User: What is the target, and where does the binder sit on it?

Advisor: The target is the phosphocarrier protein HPr from Planctomycetia. The site spans helical surfaces, neighboring loops and the edge of a strand. Every structure and binding outcome here is a prediction, with no affinity measurement behind it.

User: The target sequence is: MKQTAPKYTKRVILTNEDGLHMRPATMIYECAAKFQSEVELEANGRVVGTHSVMELLLLAAIKGTVITVSAEGPDCEDAVNTIVDLISSEFPY

The starting design, a 76-residue minibinder, is: DLEEEVEELFEELLSIIESMEDSSSSPDKRAYLKNLKKQVTASKKDFKKSGDDPKTLEDYKKAILSFKAKLNELFP

The predicted pose of the binder on its target:
Amino acid sequence: MKQTAPKYTKRVILTNEDGLHMRPATMIYECAAKFQSEVELEANGRVVGTHSVMELLLLAAIKGTVITVSAEGPDCEDAVNTIVDLISSEFPY
Amino acid sequence: DLEEEVEELFEELLSIIESMEDSSSSPDKRAYLKNLKKQVTASKKDFKKSGDDPKTLEDYKKAILSFKAKLNELFP
Repeated sequence: MKQTAPKYTKRVILTNEDGLHMRPATMIYECAAKFQSEVELEANGRVVGTHSVMELLLLAAIKGTVITVSAEGPDCEDAVNTIVDLISSEFPY
Repeated sequence: DLEEEVEELFEELLSIIESMEDSSSSPDKRAYLKNLKKQVTASKKDFKKSGDDPKTLEDYKKAILSFKAKLNELFP
């Protein structure tokens, strides 16, 4: 039997005015890189990973877009919660 | 001048997206391309606010070239 890794999923609404442009996408990329889990974002009928800023831009997410954040791995819950908090707080500095 | 090169790449990318949008008859594809254009425009503003550090400029250049290549793959 194949052992499954733990998985966690949350949804969050993108509220920043300019959407998921290069700066916010970079912040997600850097945040996700701190975790051991594989993180995916889904929006607009597309699923993307977090290994490339360019890939995140392909979501074409704008203000009001519902983003589903998923992670699979040993720290999946922390990864999802942290990225959801980043998005919901409008990518603070 | 690397900064000028990055700016030209942004302008080229926006032109490509506009052309794809203008030539598309699919409402879903047009909406996606319109949103993508908004994201690229905002990213150009990010670039203009960034410093002129060579590493930062090279990162922008690599990202734009990668994005252009992927976009051409999705909308041949």

How do they meet?

Advisor: Binder helix 2 runs past target L58, A60 and I62 toward H21 and R23, while helix 3 covers target M22, M54, L57 and L58. Each variant swaps binder residues in the reference, meaning the best design so far.

User: What do D59F and F67V do together in helix 3? D59 has no steady contact, and F67 rests on target M54, L57 and L58.

Advisor: The variant comes out ahead in the prediction and becomes the reference. F59 reaches target M22, T26, Y29 and V53, while V67 keeps M54 and L57. The added hydrophobic surface may help, but neither swap is tested alone.

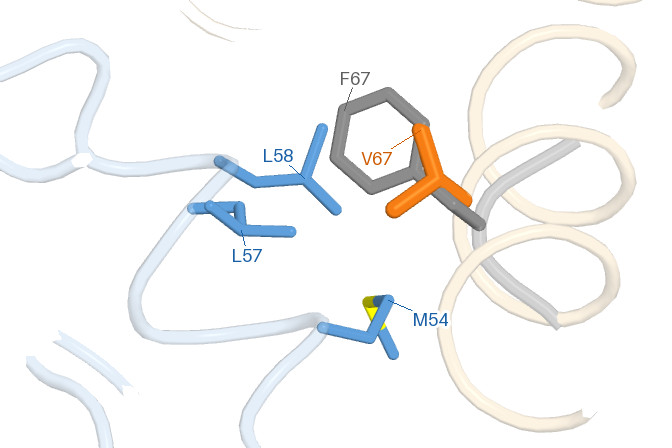
F67V beside target M54, L57 and L58, with the old side chain gray, the new one orange and target residues blue. These views use one predicted model apiece and draw its polar contacts as dashes; some don't hold up in repeat predictions, and the text doesn't count them.

User: Y60, in helix 3, lies against target M22. What about Y60I?

Advisor: Predicted affinity falls, and no reliable binding pose emerges. Isoleucine may be too short to cover the methionine.

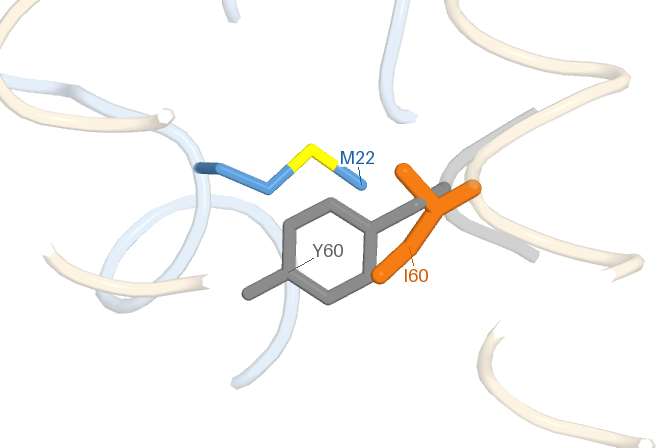
Y60I near target M22, overlaid on the reference pose.

User: And S66V, where the helix 3 serine touches target M54?

Advisor: It scores below the reference. Valine still touches M54, so the contacts leave the drop unexplained.

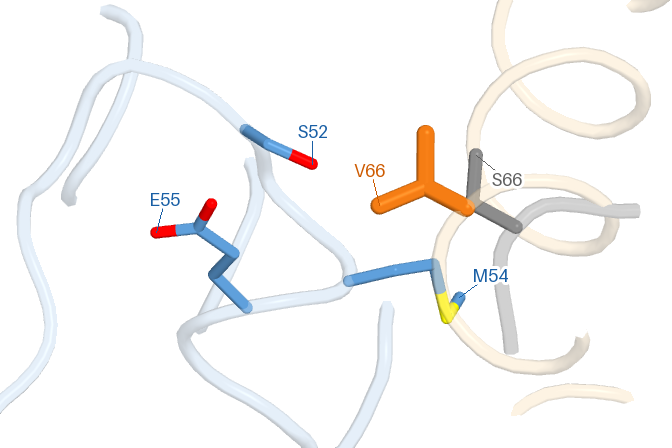
S66V with target S52, M54 and E55.

User: Suppose D46I is paired with S66Q. S66 meets target M54; D46, in helix 2, hydrogen-bonds to target H21 and the R23 backbone, and leans on R23.

Advisor: Predicted binding is sharply reduced, with no dependable pose. Isoleucine cannot make the aspartate's hydrogen bonds, a plausible cause, though S66Q may contribute.

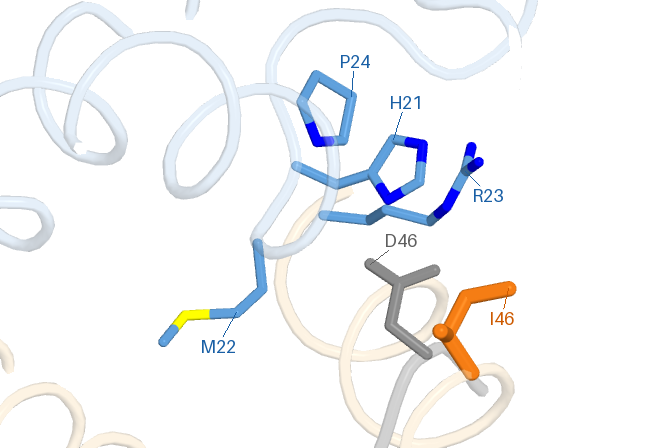
D46I near target H21, M22, R23 and P24, overlaid on the reference pose.

User: How does Y60R fare in place of the tyrosine on target M22?

Advisor: Predicted binding is essentially unchanged, so Y60 stays. R60 still covers M22, suggesting that a long side chain suffices, but sits near the like charge of target R23. Binder D46 trades its hydrogen bonds for a salt bridge to R23, and binder F10 gains contact with M22 as F59 loses it.

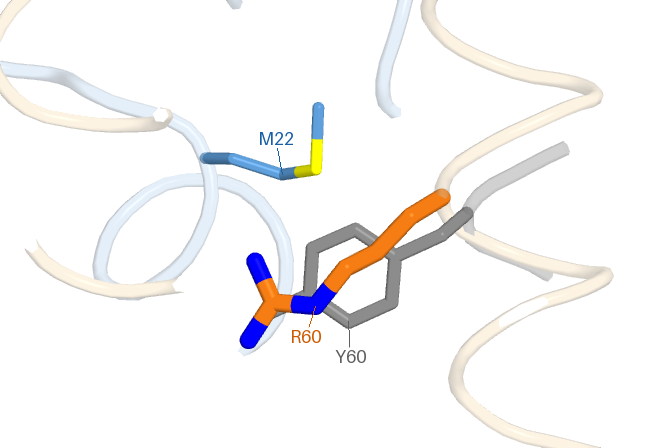
Y60R beside target M22.

User: What about S43L with V67A? S43, in helix 2, touches target M22 and hydrogen-bonds to its backbone; V67 contacts target M54 and L57.

Advisor: The pair is expected to hurt badly, and the binder's placement becomes uncertain. Leucine lacks the bonding hydroxyl and alanine offers less hydrophobic surface, so either could be responsible.

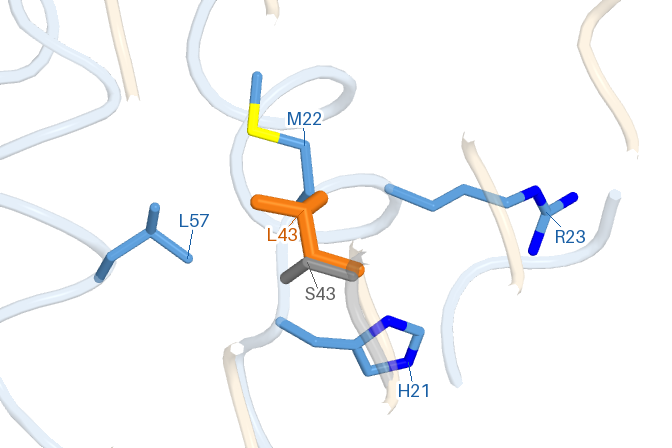
S43L near target H21, M22, R23 and L57, overlaid on the reference pose.

User: And D46E, at the aspartate bonded to target H21 and the R23 backbone?

Advisor: It comes out far behind in the prediction, without a trustworthy pose. The charge is the same, so the extra carbon probably puts the carboxylate out of position.

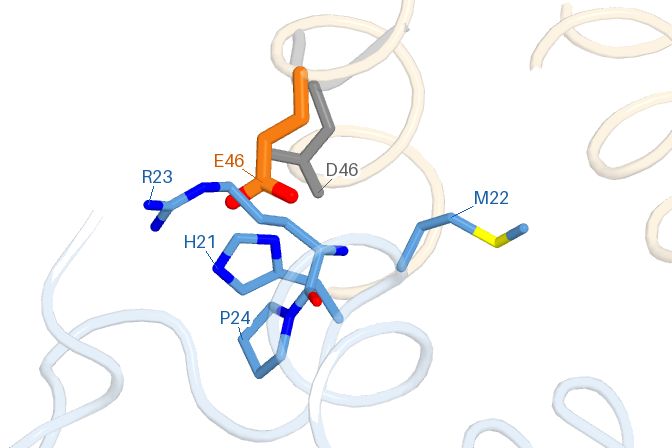
D46E near target H21, M22, R23 and P24, overlaid on the reference pose.

User: What does S66I do at the serine facing target M54?

Advisor: Predicted affinity drops, although isoleucine keeps that contact. Like valine, it branches close to the backbone, which may fit poorly at this point in the helix.

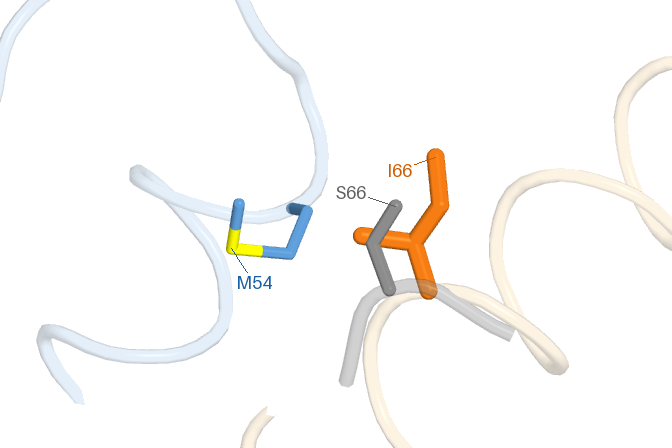
S66I beside target M54.

User: N35, in helix 2, touches target I62 in the reference. What happens with N35A?

Advisor: The variant scores level with the reference and is not kept. A35 touches target A60 instead, and binder K38 gains a hydrogen bond to the backbone of target E17. The asparagine appears dispensable.

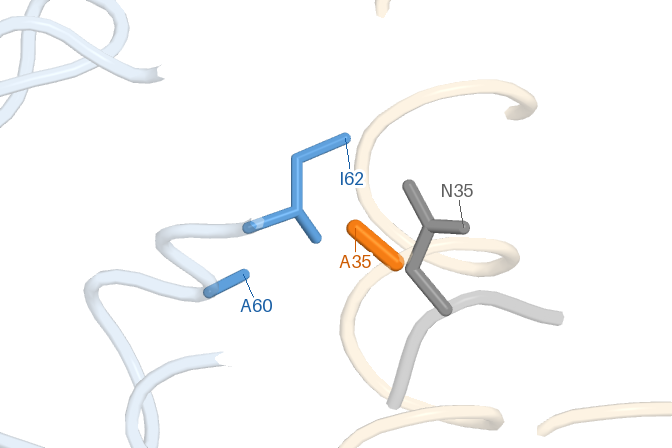
N35A with target A60 and I62.

User: How about D46G with S66E, replacing the aspartate at target H21 and R23 and the serine at target M54?

Advisor: Predicted binding is reduced. G46 has no steady contact, E66 still meets M54, and binder F10 picks up target M22. Lost hydrogen bonds and glycine's weak helix preference may both matter, but the effect of S66E cannot be separated out.

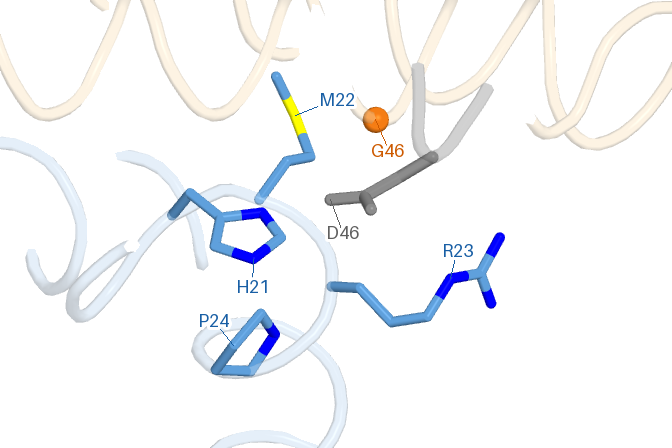
D46G with target H21, M22, R23 and P24.

User: Q39, in helix 2, contacts target L20 and A60 and hydrogen-bonds to the A61 backbone. What does Q39I do?

Advisor: Predicted affinity rises substantially, making this the new reference. I39 nestles against target G19, L20, H21 and A60. Binder L71 gains target L58, while F59 loses target M22. A compact hydrophobic group filling the space between these loops seems worth more than the hydrogen bond.

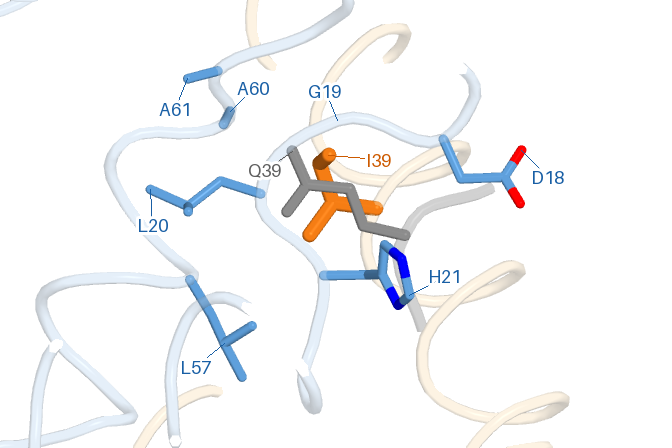
Q39I among target D18, G19, L20, H21, L57, A60 and A61.

User: And Y32R? This helix 2 tyrosine lies against target R46, L58 and A60 and hydrogen-bonds to the L58 backbone.

Advisor: That swap is expected to hurt. R32 gives up those interactions and brings a positive charge near target R46, probably adding repulsion. Binder D46 also stops resting on target R23, and binder L71 leaves L58.

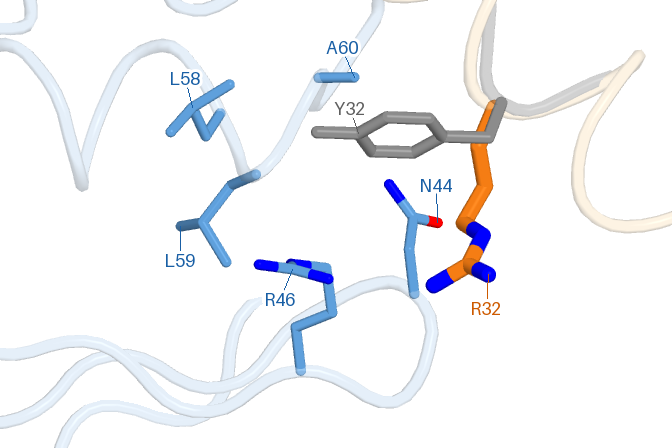
Y32R with target N44, R46, L58, L59 and A60.

User: A63, in helix 3, touches target M22. How does A63L compare?

Advisor: The prediction is about even, so the reference stands. L63 reaches target M22, V53, M54 and L57, but binder F59 loses target T26, V67 loses L57, and D46 no longer rests on R23. The gains and losses may cancel.

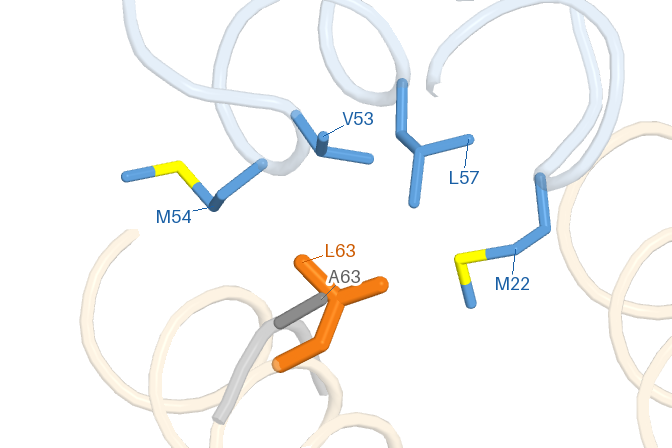
A63L with target M22, V53, M54 and L57.

User: What about I39F, where isoleucine meets target G19, L20, H21 and A60?

Advisor: It scores far below the reference, and no convincing pose is found. The ring is probably too bulky for the space isoleucine fills.

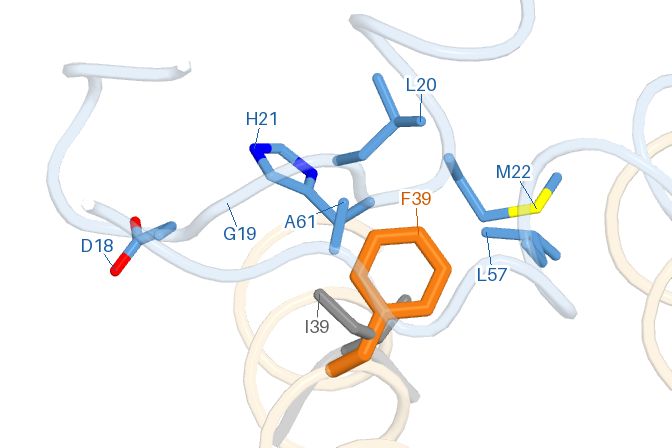
I39F with target D18, G19, L20, H21, M22, L57 and A61.

User: And S43I, at the serine that touches target M22 and bonds to its backbone?

Advisor: Predicted affinity falls. I43 contacts target H21 and L57 instead. Binder F59 regains M22, but L36 loses target L58, I39 loses H21, and D46 loses its bond to the R23 backbone. Extra bulk without a hydroxyl seems to unsettle helix 2.

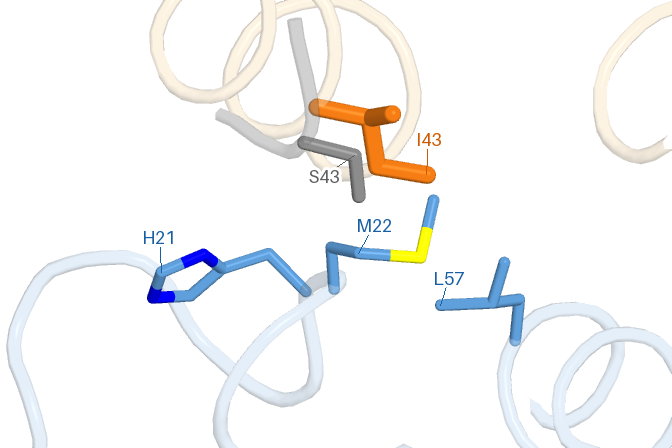
S43I with target H21, M22 and L57.

User: What does Y32I do to the tyrosine's spot on target R46, L58 and A60?

Advisor: It comes out behind in the prediction. I32 only grazes target N44 and A60. Binder N35 bonds to the A60 backbone and I39 gains target A61, but I39 loses G19 and binder L36 loses A60. With arginine also unfavorable, tyrosine's ring and hydroxyl probably both count.

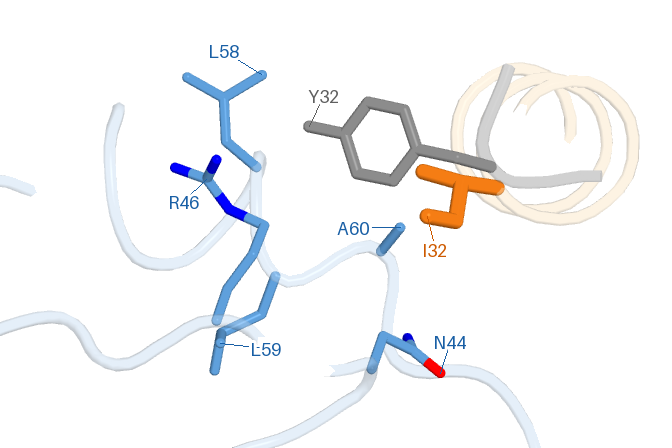
Y32I with target N44, R46, L58, L59 and A60.

User: How does A63T fare, replacing the alanine on target M22?

Advisor: Predicted binding is improved, and this variant becomes the reference. T63 touches target M22, V53 and M54, though binder F59 loses target T26 and V67 loses L57. Threonine may add contact with less crowding than leucine, but the contacts alone do not settle why it does better.

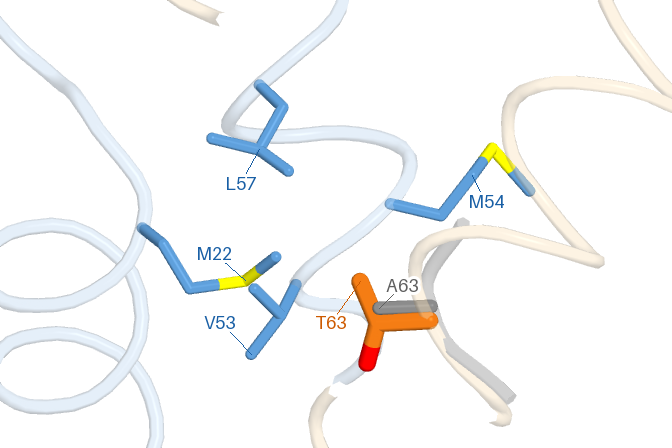
A63T with target M22, V53, M54 and L57.

User: D52, in a binder loop, forms a salt bridge with target R23. What about D52Y?

Advisor: Predicted affinity holds roughly steady, and D52 stays. Y52 hydrogen-bonds to R23, so a neutral polar partner apparently serves about as well.

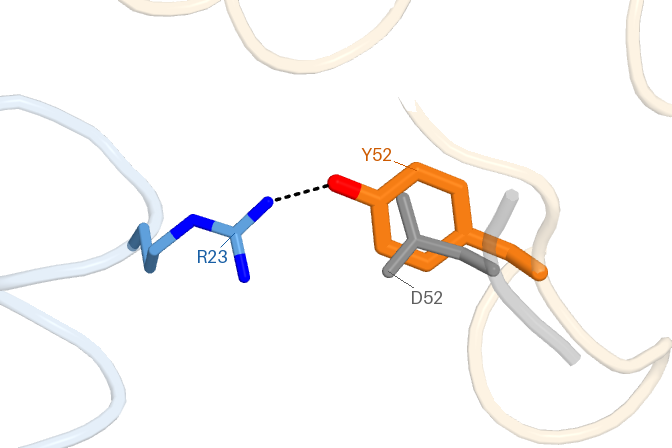
D52Y beside target R23.

User: And Y32I on this reference, where tyrosine still contacts target R46, L58 and A60 and bonds to the L58 backbone?

Advisor: It again scores below the reference. I32 touches only target N44. Binder N35 bonds to the A60 backbone, but L36 loses target A60, K38 loses I62, and I39 loses G19. Isoleucine seems unable to match tyrosine's reach.

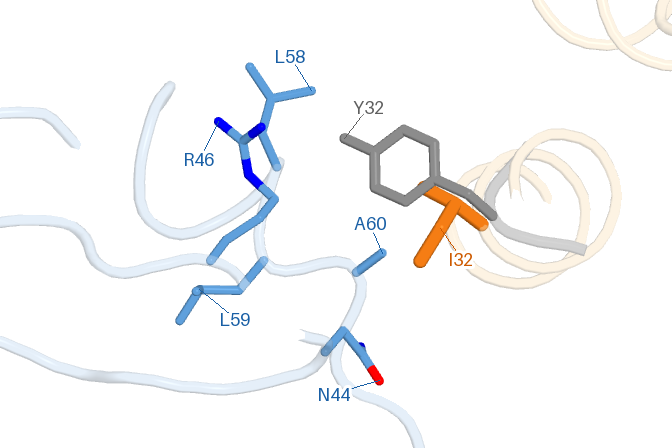
Y32I in the T63 design, with target N44, R46, L58, L59 and A60.

User: Which design is best overall?

Advisor: The one carrying Q39I, D59F, A63T and F67V. It comes out far ahead of the start in the prediction, with a confidently modelled interface.

Its sequence is: DLEEEVEELFEELLSIIESMEDSSSSPDKRAYLKNLKKIVTASKKDFKKSGDDPKTLEFYKKTILSVKAKLNELFP

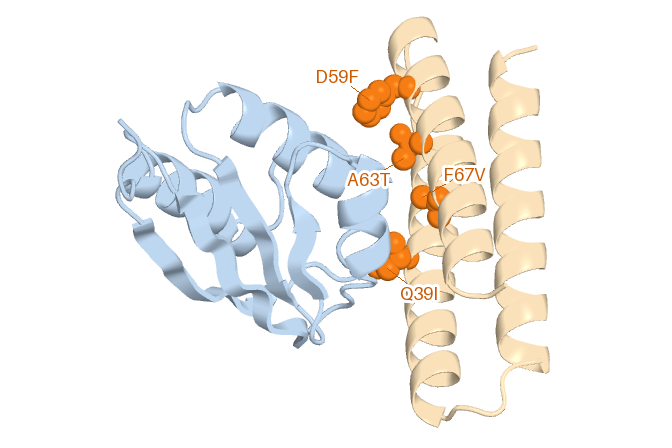
The final complex, with the target pale blue, the binder pale orange and side chains that differ from the start as orange spheres.

User: What does this target want from a binder?

Advisor: On helix 2, the predictions favor a compact hydrophobic I39 against target G19 to H21 and A60 to I62. They also favor Y32 across target R46, L58 and A60, a small hydrogen-bonding S43 at the M22 backbone, and a short acidic D46 beside H21 and R23.

On helix 3, they favor covering the hydrophobic patch around target M22, Y29, V53 and M54. That means F59 and V67, supported only as a pair, a long side chain at 60, a modest threonine at 63 and a small serine at 66. Binder positions 35 and 52 look more tolerant.

The predictions argue against a bulky ring at 39, arginine or isoleucine at 32, lengthening the acid at 46, and branched hydrophobic residues at 43, 60 or 66.